# Designing a nanobody against flagellar protein FliT

Target, flagellar protein FliT: MERERQQQQLYALVKEMNEALDRKRWRRLPGLHQQVMRVFHDYAAWETDATALREVKDTLHAAFEVLIARRTQRAEELKARMDQHQQNQEGMLAYSMVNLISEKA

Starting nanobody, numbered sequentially rather than by an antibody scheme: QVQLVESGGGLVQPGGSLRLSCAASGFTFSKYTMNWVRQPPGKGLEWVSAILHNGVFTYYADSVEGRFTIIRDNDKKMVYLQMTSLKTEDTAVYYCARVRASPGPGPKIEIVPEGQGTQVTVSS

Computed backbone of the complex, before any changes:
């Protein structure tokens, strides 16, 4: 029950981040991200099943990868990245988000 | 050797339905988030939908939410896009794509087509 509740809370926050991105309410994203990280750290502090913890980490990593790729992906922006070999600008954001999840929780 | 083969496109009238399929091979399909992207005539790529490797999240662009459904079958290495209530603005070549690291230098995450796509045309 506690495991399921916190996982559902995490996943609801990630969905809200995607909705905020779709509606271009970008000012909400830092606060939502902070809430995800807070709930994740609380979850990770008591979760003793390494497989369950890894599954949640993997799910959050995958979800954030989609968010990052979508934020940078517009018809013009995607075309420019394919044509210009500008490979680093949005990768730095992804790296920061992945590092925050991967750091000792 | 990565192959993504899209199919199921066609000509339909506005309000119609289609189901697109994407057959995957050459990579461990169950480890990747899969996406649909589309390219309308004369425009660049537009992201449409995604489904995580484990199916926990599905995501949709605002323009298709409530009309399109993404589904995956990891046993068959298939991803599908069920489209309903089609509009003329849905006309495009549709591609499936993985979320993957860019092959270039530096940290970069991209969603880029790897197959030939399937044409969807919505016209009266």
């Amino acid at each position: 029950m506690e495991r399921e509740r916190q996982q559902q809370q995490l996943y609801a926050l990630v969905k809200e981040m995607n909705e905020a991105l779709d509606r271009k309410r970008w000012r909400r994203l830092p606060g939502l991200h902070q809430q995800v990280m807070r709930v994740f750290h609380d979850y990770a502090a008591w979760e003793t099943d390494a497989t369950a913890l890894r599954e949640v980490k993997d799910t959050l990593h995958a979800a954030f990868e989609v968010l990052i790729a979508r934020r940078t992906q517009r018809a013009e922006e995607l075309k420019a990245r394919m044509d210009q070999h500008q490979q680093n600008q949005e990768g730095m954001l992804a790296y920061s988000m992945v590092n925050l999840i991967s750091e000792k929780a | 050797q990565v192959q993504l083969v899209e199919s199921g496109g066609g000509l339909v009238q506005p309000g119609g339905s289609l189901r697109l399929s994407c057959a995957a091979s050459g990579f461990t399909f169950s480890k990747y988030t899969m996406n649909w992207v589309r390219q309308p005539p004369g425009k660049g790529l537009e992201w449409v939908s995604a489904i995580l490797h484990n199916g926990v999240f599905t995501y949709y662009a605002d323009s298709v939410e409530g009309r399109f459904t993404i589904i995956r079958d990891n046993d068959k290495k298939m991803v599908y896009l069920q489209m309903t209530s089609l509009k003329t603005e849905d006309t495009a070549v549709y591609y499936c794509a993985r979320v993957r690291a860019s092959p270039g230098p530096g940290p970069k995450i991209e969603i880029v087509p790897e197959g030939q796509g399937t044409q969807v045309t919505v016209s009266s």

Nothing here is measured: structures and binding outcomes alike are computed predictions.

## Round 1: T33S

Could T33S cost the nanobody some of its grip on FliT?

Prediction: No, the grip tightens. The nanobody's Thr33 rests against FliT's Val66, whereas serine only grazes that residue and Ala62. Losing a methyl group may ease the fit, though the contacts alone do not explain the gain. The variant becomes the baseline, the design on which the next swap is made.

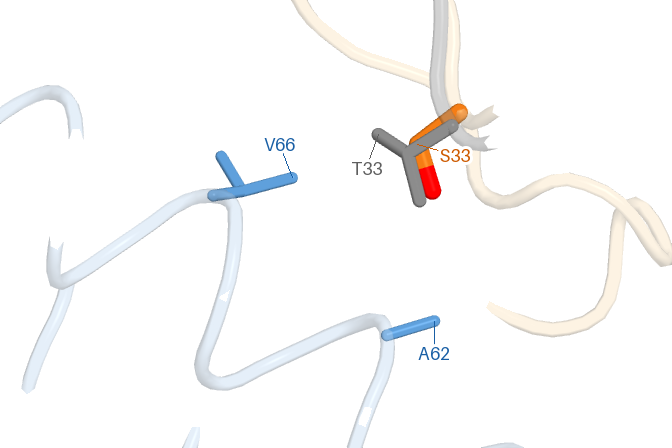
T33S beside FliT's Ala62 and Val66, with the old side chain gray, the new one orange and target residues blue. Each close-up shows one of several predicted models, with close polar atoms joined by dashes; the text follows the consensus of the predictions, so the two can differ.

## Round 2: I111V

Is the I111V variant worth pursuing for binding?

Prediction: No, it binds far worse. The nanobody's Ile111 lies against FliT's Ala69. Valine is one carbon shorter and may not reach this small partner, but the variant cannot be placed reliably on FliT, so that explanation is tentative. Ile111 stays.

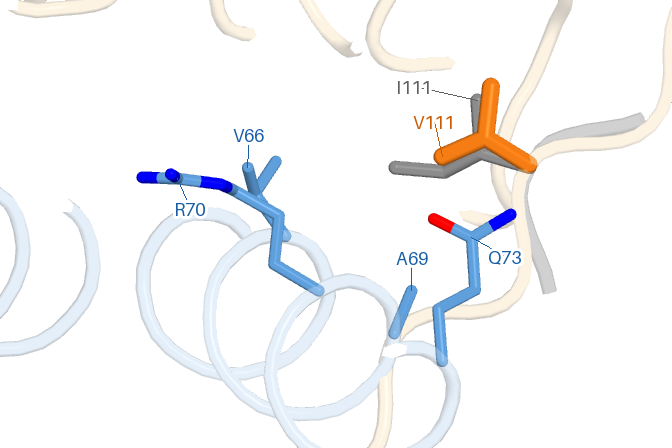
I111V overlaid on the baseline's pose, with FliT's Val66, Ala69, Arg70 and Gln73.

## Round 3: Y59L

If Y59L were the only difference from the baseline, would binding remain the same?

Prediction: No, it would increase. The nanobody's Tyr59 touches FliT's Val14, Asn18, Ala63 and Val66 and hydrogen-bonds to the Ala63 backbone. Leucine settles against FliT's Lys15 and Asn18 instead.

Elsewhere, the nanobody's Val99 reaches FliT's Val66, and its Lys108 meets FliT's Thr72 and forms a salt bridge with Glu76. Its Val56 and Ile109 lose touch with FliT's Thr59 and Ile68, respectively. A smaller nonpolar side chain may let the whole interface seat better. Y59L joins the baseline.

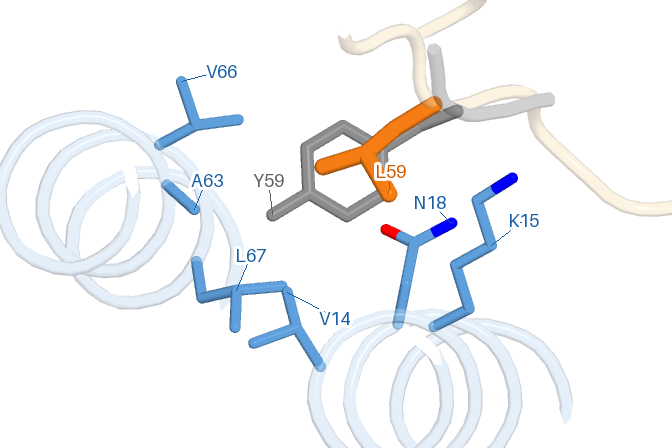
Y59L among FliT's Val14, Lys15, Asn18, Ala63, Val66 and Leu67.

## Round 4: L52M

Could L52M loosen the nanobody's hold?

Prediction: No, the hold strengthens. The nanobody's Leu52 contacts FliT's Thr59, Ala62 and Ala63. Methionine keeps only the alanines, and the nanobody's Lys108 leaves FliT's Thr72. With no new contact to credit, one inference is that a flexible, unbranched chain fits the alanine surface better. L52M is carried forward.

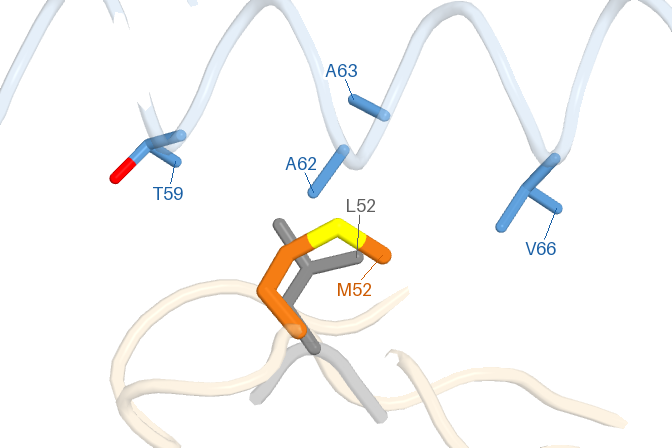
L52M near FliT's Thr59, Ala62, Ala63 and Val66.

## Round 5: N35Y

Is N35Y worth pursuing for binding?

Prediction: No, it binds much worse. The nanobody's Asn35 just brushes FliT's Val66. Tyrosine leaves no trustworthy bound arrangement to inspect, though its ring may be too bulky for this spot. The baseline keeps Asn35.

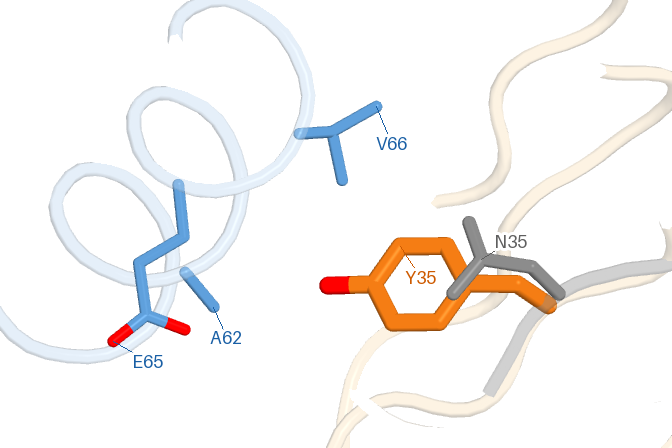
N35Y with FliT's Ala62, Glu65 and Val66.

## Round 6: S33T

With S33T as the only change, would binding remain the same?

Prediction: Yes, about the same. Both side chains now skim FliT's Ala62 and Val66, and the variant adds a contact between the nanobody's Ile109 and FliT's Glu65. Serine's advantage in round 1 apparently depends on its surroundings, which now include Leu59 and Met52. Ser33 stays.

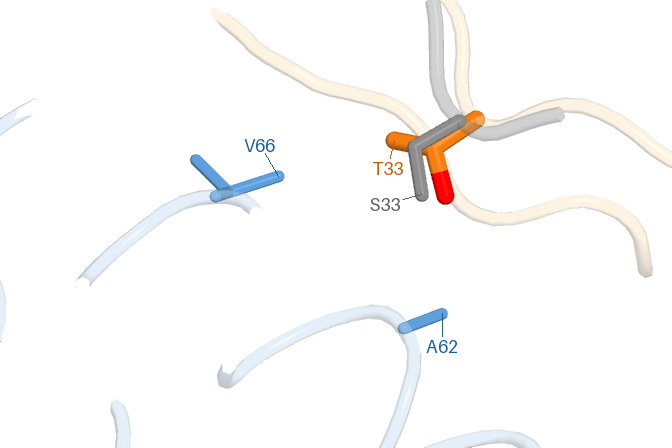
S33T next to FliT's Ala62 and Val66.

## Round 7: P107Y

Could P107Y cost the nanobody some grip?

Prediction: No, the grip stays much as before. The nanobody's Pro107 touches FliT's Tyr95 in the starting design but has no consistent partner in the baseline. Tyrosine finds none either, which probably explains why the ring adds nothing. Pro107 remains.

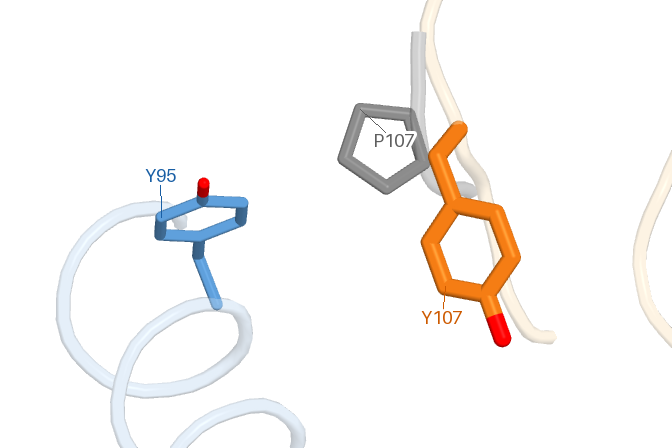
P107Y shown with FliT's Tyr95.

## Round 8: S33N

Is the S33N variant worth pursuing?

Prediction: Not for binding, which is essentially unchanged. Where serine makes only glancing contact, asparagine sits against FliT's Ala62 and Val66 and hydrogen-bonds to Glu65 and the Ala62 backbone. The nanobody's Val56 gains FliT's Glu55 and Thr59, and its Ile109 gains FliT's Ala69, while its His53 loses FliT's Asp58. The new bonds may merely repay the cost of stripping water from polar groups. Ser33 is retained.

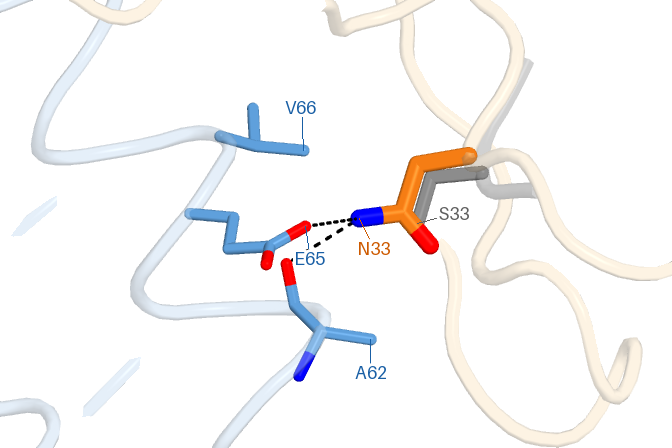
S33N beside FliT's Ala62, Glu65 and Val66.

## Round 9: N35H

If only N35H separated a variant from the baseline, would binding remain the same?

Prediction: No, it would fall sharply. Histidine meets FliT's Val66 more fully than asparagine does, and the nanobody's Met52 and Ile109 pick up FliT's Val66 and Ala69, respectively. These additions do not explain the loss, although the ring might disturb the nanobody's own packing. Asn35 stays.

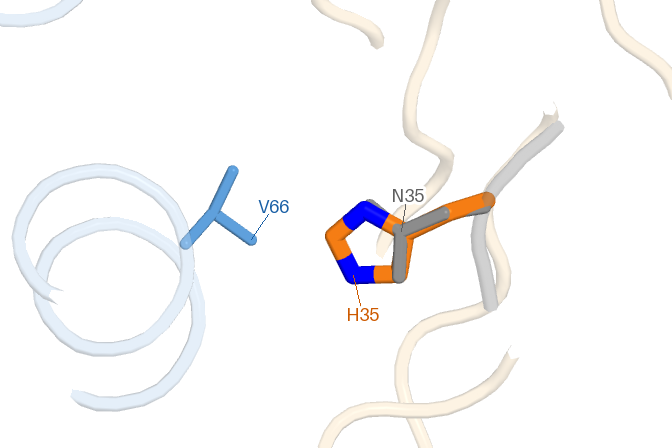
N35H with FliT's Val66.

## Round 10: L59Q

Could L59Q weaken the grip on FliT?

Prediction: Yes, the grip loosens greatly. Glutamine touches and hydrogen-bonds to FliT's Asn18 but gives up leucine's contact with Lys15. Asn18 also loses its contact with the nanobody's Trp47 and its hydrogen bond to the nanobody's Tyr60 backbone. The new amide may compete with those partners, disrupting more than it supplies. Leu59 stays.

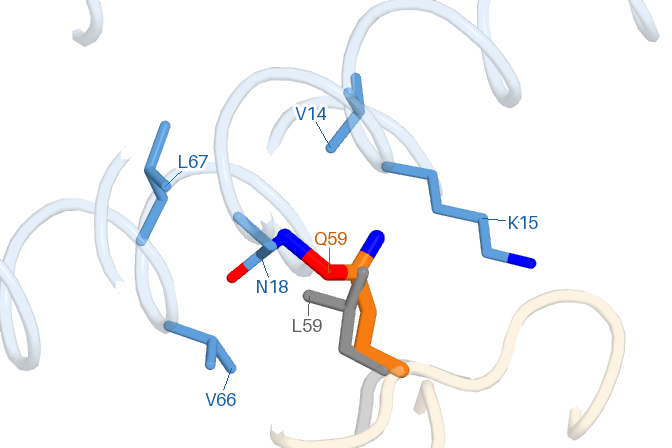
L59Q among FliT's Val14, Lys15, Asn18, Val66 and Leu67.

## Round 11: V99Y

Does V99Y merit pursuing for binding?

Prediction: No, it binds worse. The nanobody's Val99 leans on FliT's Glu65 and Val66. Tyrosine keeps Glu65 and hydrogen-bonds to it but loses Val66, while the nanobody's Ile109 gains FliT's Ala69. Compact nonpolar contact seems more valuable here than the added bond. Val99 remains.

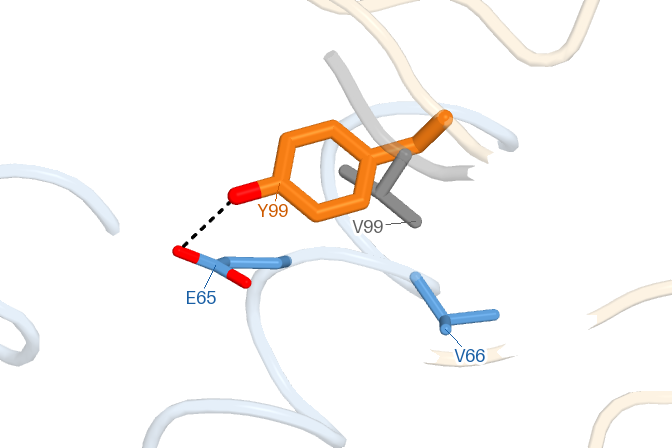
V99Y beside FliT's Glu65 and Val66.

## Round 12: N35D

Would binding remain the same with N35D alone?

Prediction: No, it would drop steeply. Asparagine lightly touches FliT's Val66, while the aspartate variant has no dependable placement. The two side chains are nearly equal in size, so bulk cannot explain every loss here. Together with tyrosine and histidine, this suggests that the position needs both small size and a neutral amide. Asn35 is kept.

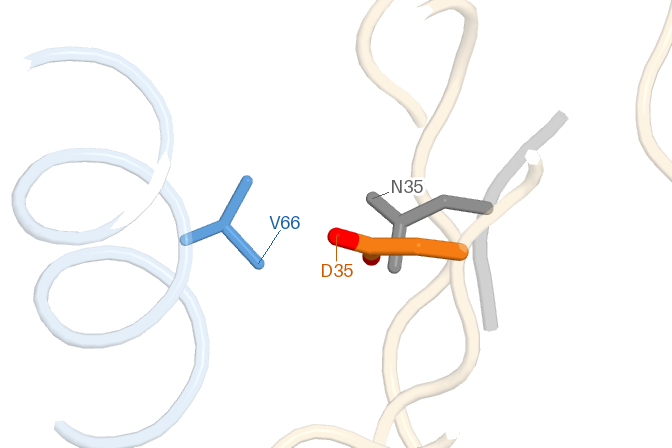
N35D near FliT's Val66.

## Round 13: L59F

Could L59F cost the nanobody some of its hold?

Prediction: Yes, the hold loosens. Phenylalanine keeps FliT's Asn18 and trades Lys15 for Val14, Ala63, Val66 and Leu67. The nanobody's Val56 also gains FliT's Tyr11 and Thr59. Broader contact brings no benefit, perhaps because a rigid ring seats less comfortably than leucine. Leu59 stays.

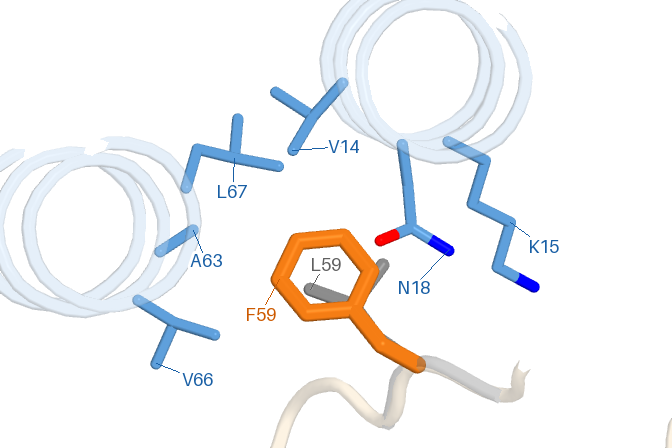
L59F among FliT's Val14, Lys15, Asn18, Ala63, Val66 and Leu67.

## Round 14: L59Y

Is L59Y worth pursuing for binding?

Prediction: No, it binds far worse. Tyrosine loses FliT's Lys15, touches Val14, Asn18 and Val66, and restores the hydrogen bond to the Ala63 backbone. The nanobody's Ile109 gains FliT's Ala69. The direction agrees with round 3, and the milder loss with phenylalanine hints that burying the hydroxyl carries an extra cost. The baseline keeps Leu59.

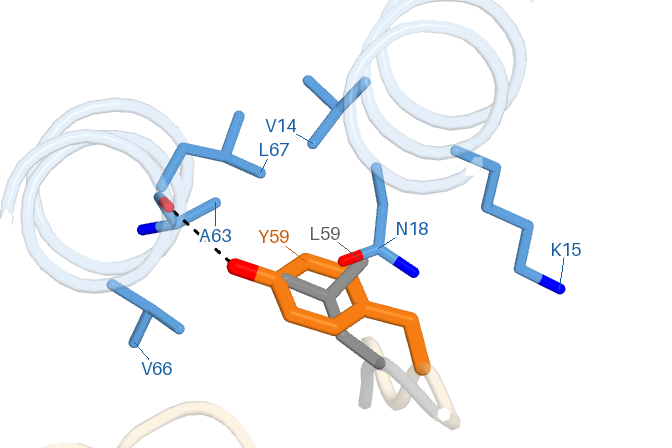
L59Y with FliT's Val14, Lys15, Asn18, Ala63, Val66 and Leu67.

## Round 15: N54G

If N54G were the only difference, would binding remain the same?

Prediction: Yes, roughly the same. The nanobody's Asn54 hydrogen-bonds to FliT's Thr59, whereas glycine makes no lasting contact. That bond may be worth little, or a new contact between the nanobody's Ile111 and FliT's Val66 may compensate. Asn54 stays.

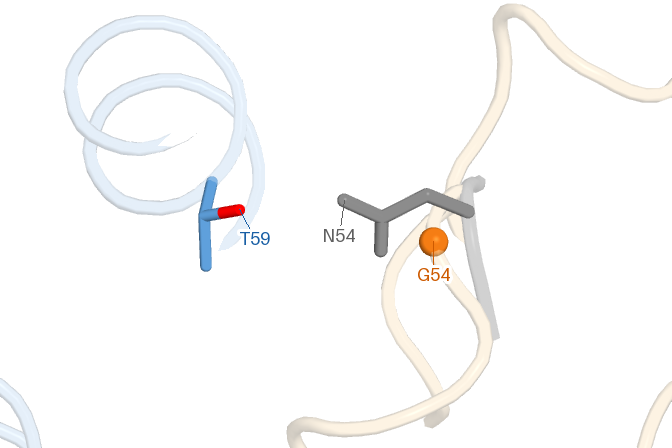
N54G beside FliT's Thr59.

## Round 16: I109V

Could I109V cost the nanobody some grip?

Prediction: No, the grip is about as before. The nanobody's Ile109 rests on FliT's Ile68, and valine keeps that contact while adding Ala69. Either branched nonpolar side chain appears to serve. Ile109 remains.

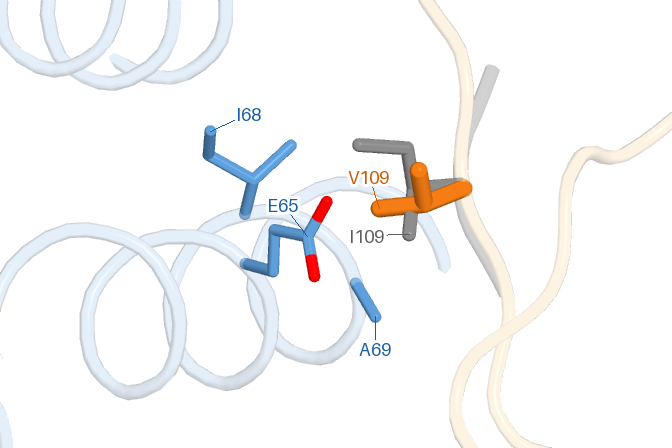
I109V near FliT's Glu65, Ile68 and Ala69.

## The resulting design

The best design carries T33S, L52M and Y59L and is predicted to bind far better than the starting nanobody, with a confidently modelled interface.

Its sequence: QVQLVESGGGLVQPGGSLRLSCAASGFTFSKYSMNWVRQPPGKGLEWVSAIMHNGVFTLYADSVEGRFTIIRDNDKKMVYLQMTSLKTEDTAVYYCARVRASPGPGPKIEIVPEGQGTQVTVSS

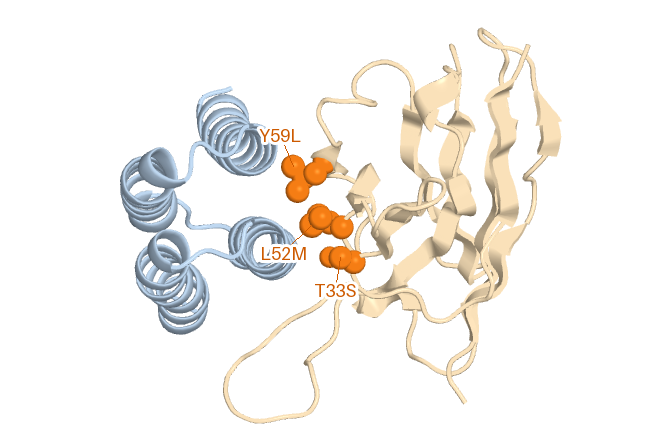
The whole complex, with FliT pale blue, the nanobody pale orange and the side chains changed by T33S, L52M and Y59L as orange spheres.

## What FliT wants from a binder

The predictions favor modestly sized nonpolar side chains against FliT's helices. The nanobody's Met52 covers FliT's Ala62 and Ala63, its Val99 meets FliT's Glu65 and Val66, and its Ile111 reaches FliT's Ala69. At nanobody position 59, leucine against FliT's Lys15 and Asn18 outperforms glutamine and both aromatic residues tried. Position 35 favors asparagine despite its faint contact.

The nanobody's aromatic Trp47 and Phe57 also span the modelled interface, and its Asp62 and Lys108 form salt bridges with FliT's Arg23 and Glu76, respectively, though no swap tests their importance. Nanobody positions 54, 107 and 109 tolerate the swaps tried, as does 33 once Met52 and Leu59 are present.

The predictions argue against rings at nanobody positions 35, 59 and 99, aspartate at 35, and shortening Ile111. They favor a side chain that fits its site over one that simply adds contacts or hydrogen bonds.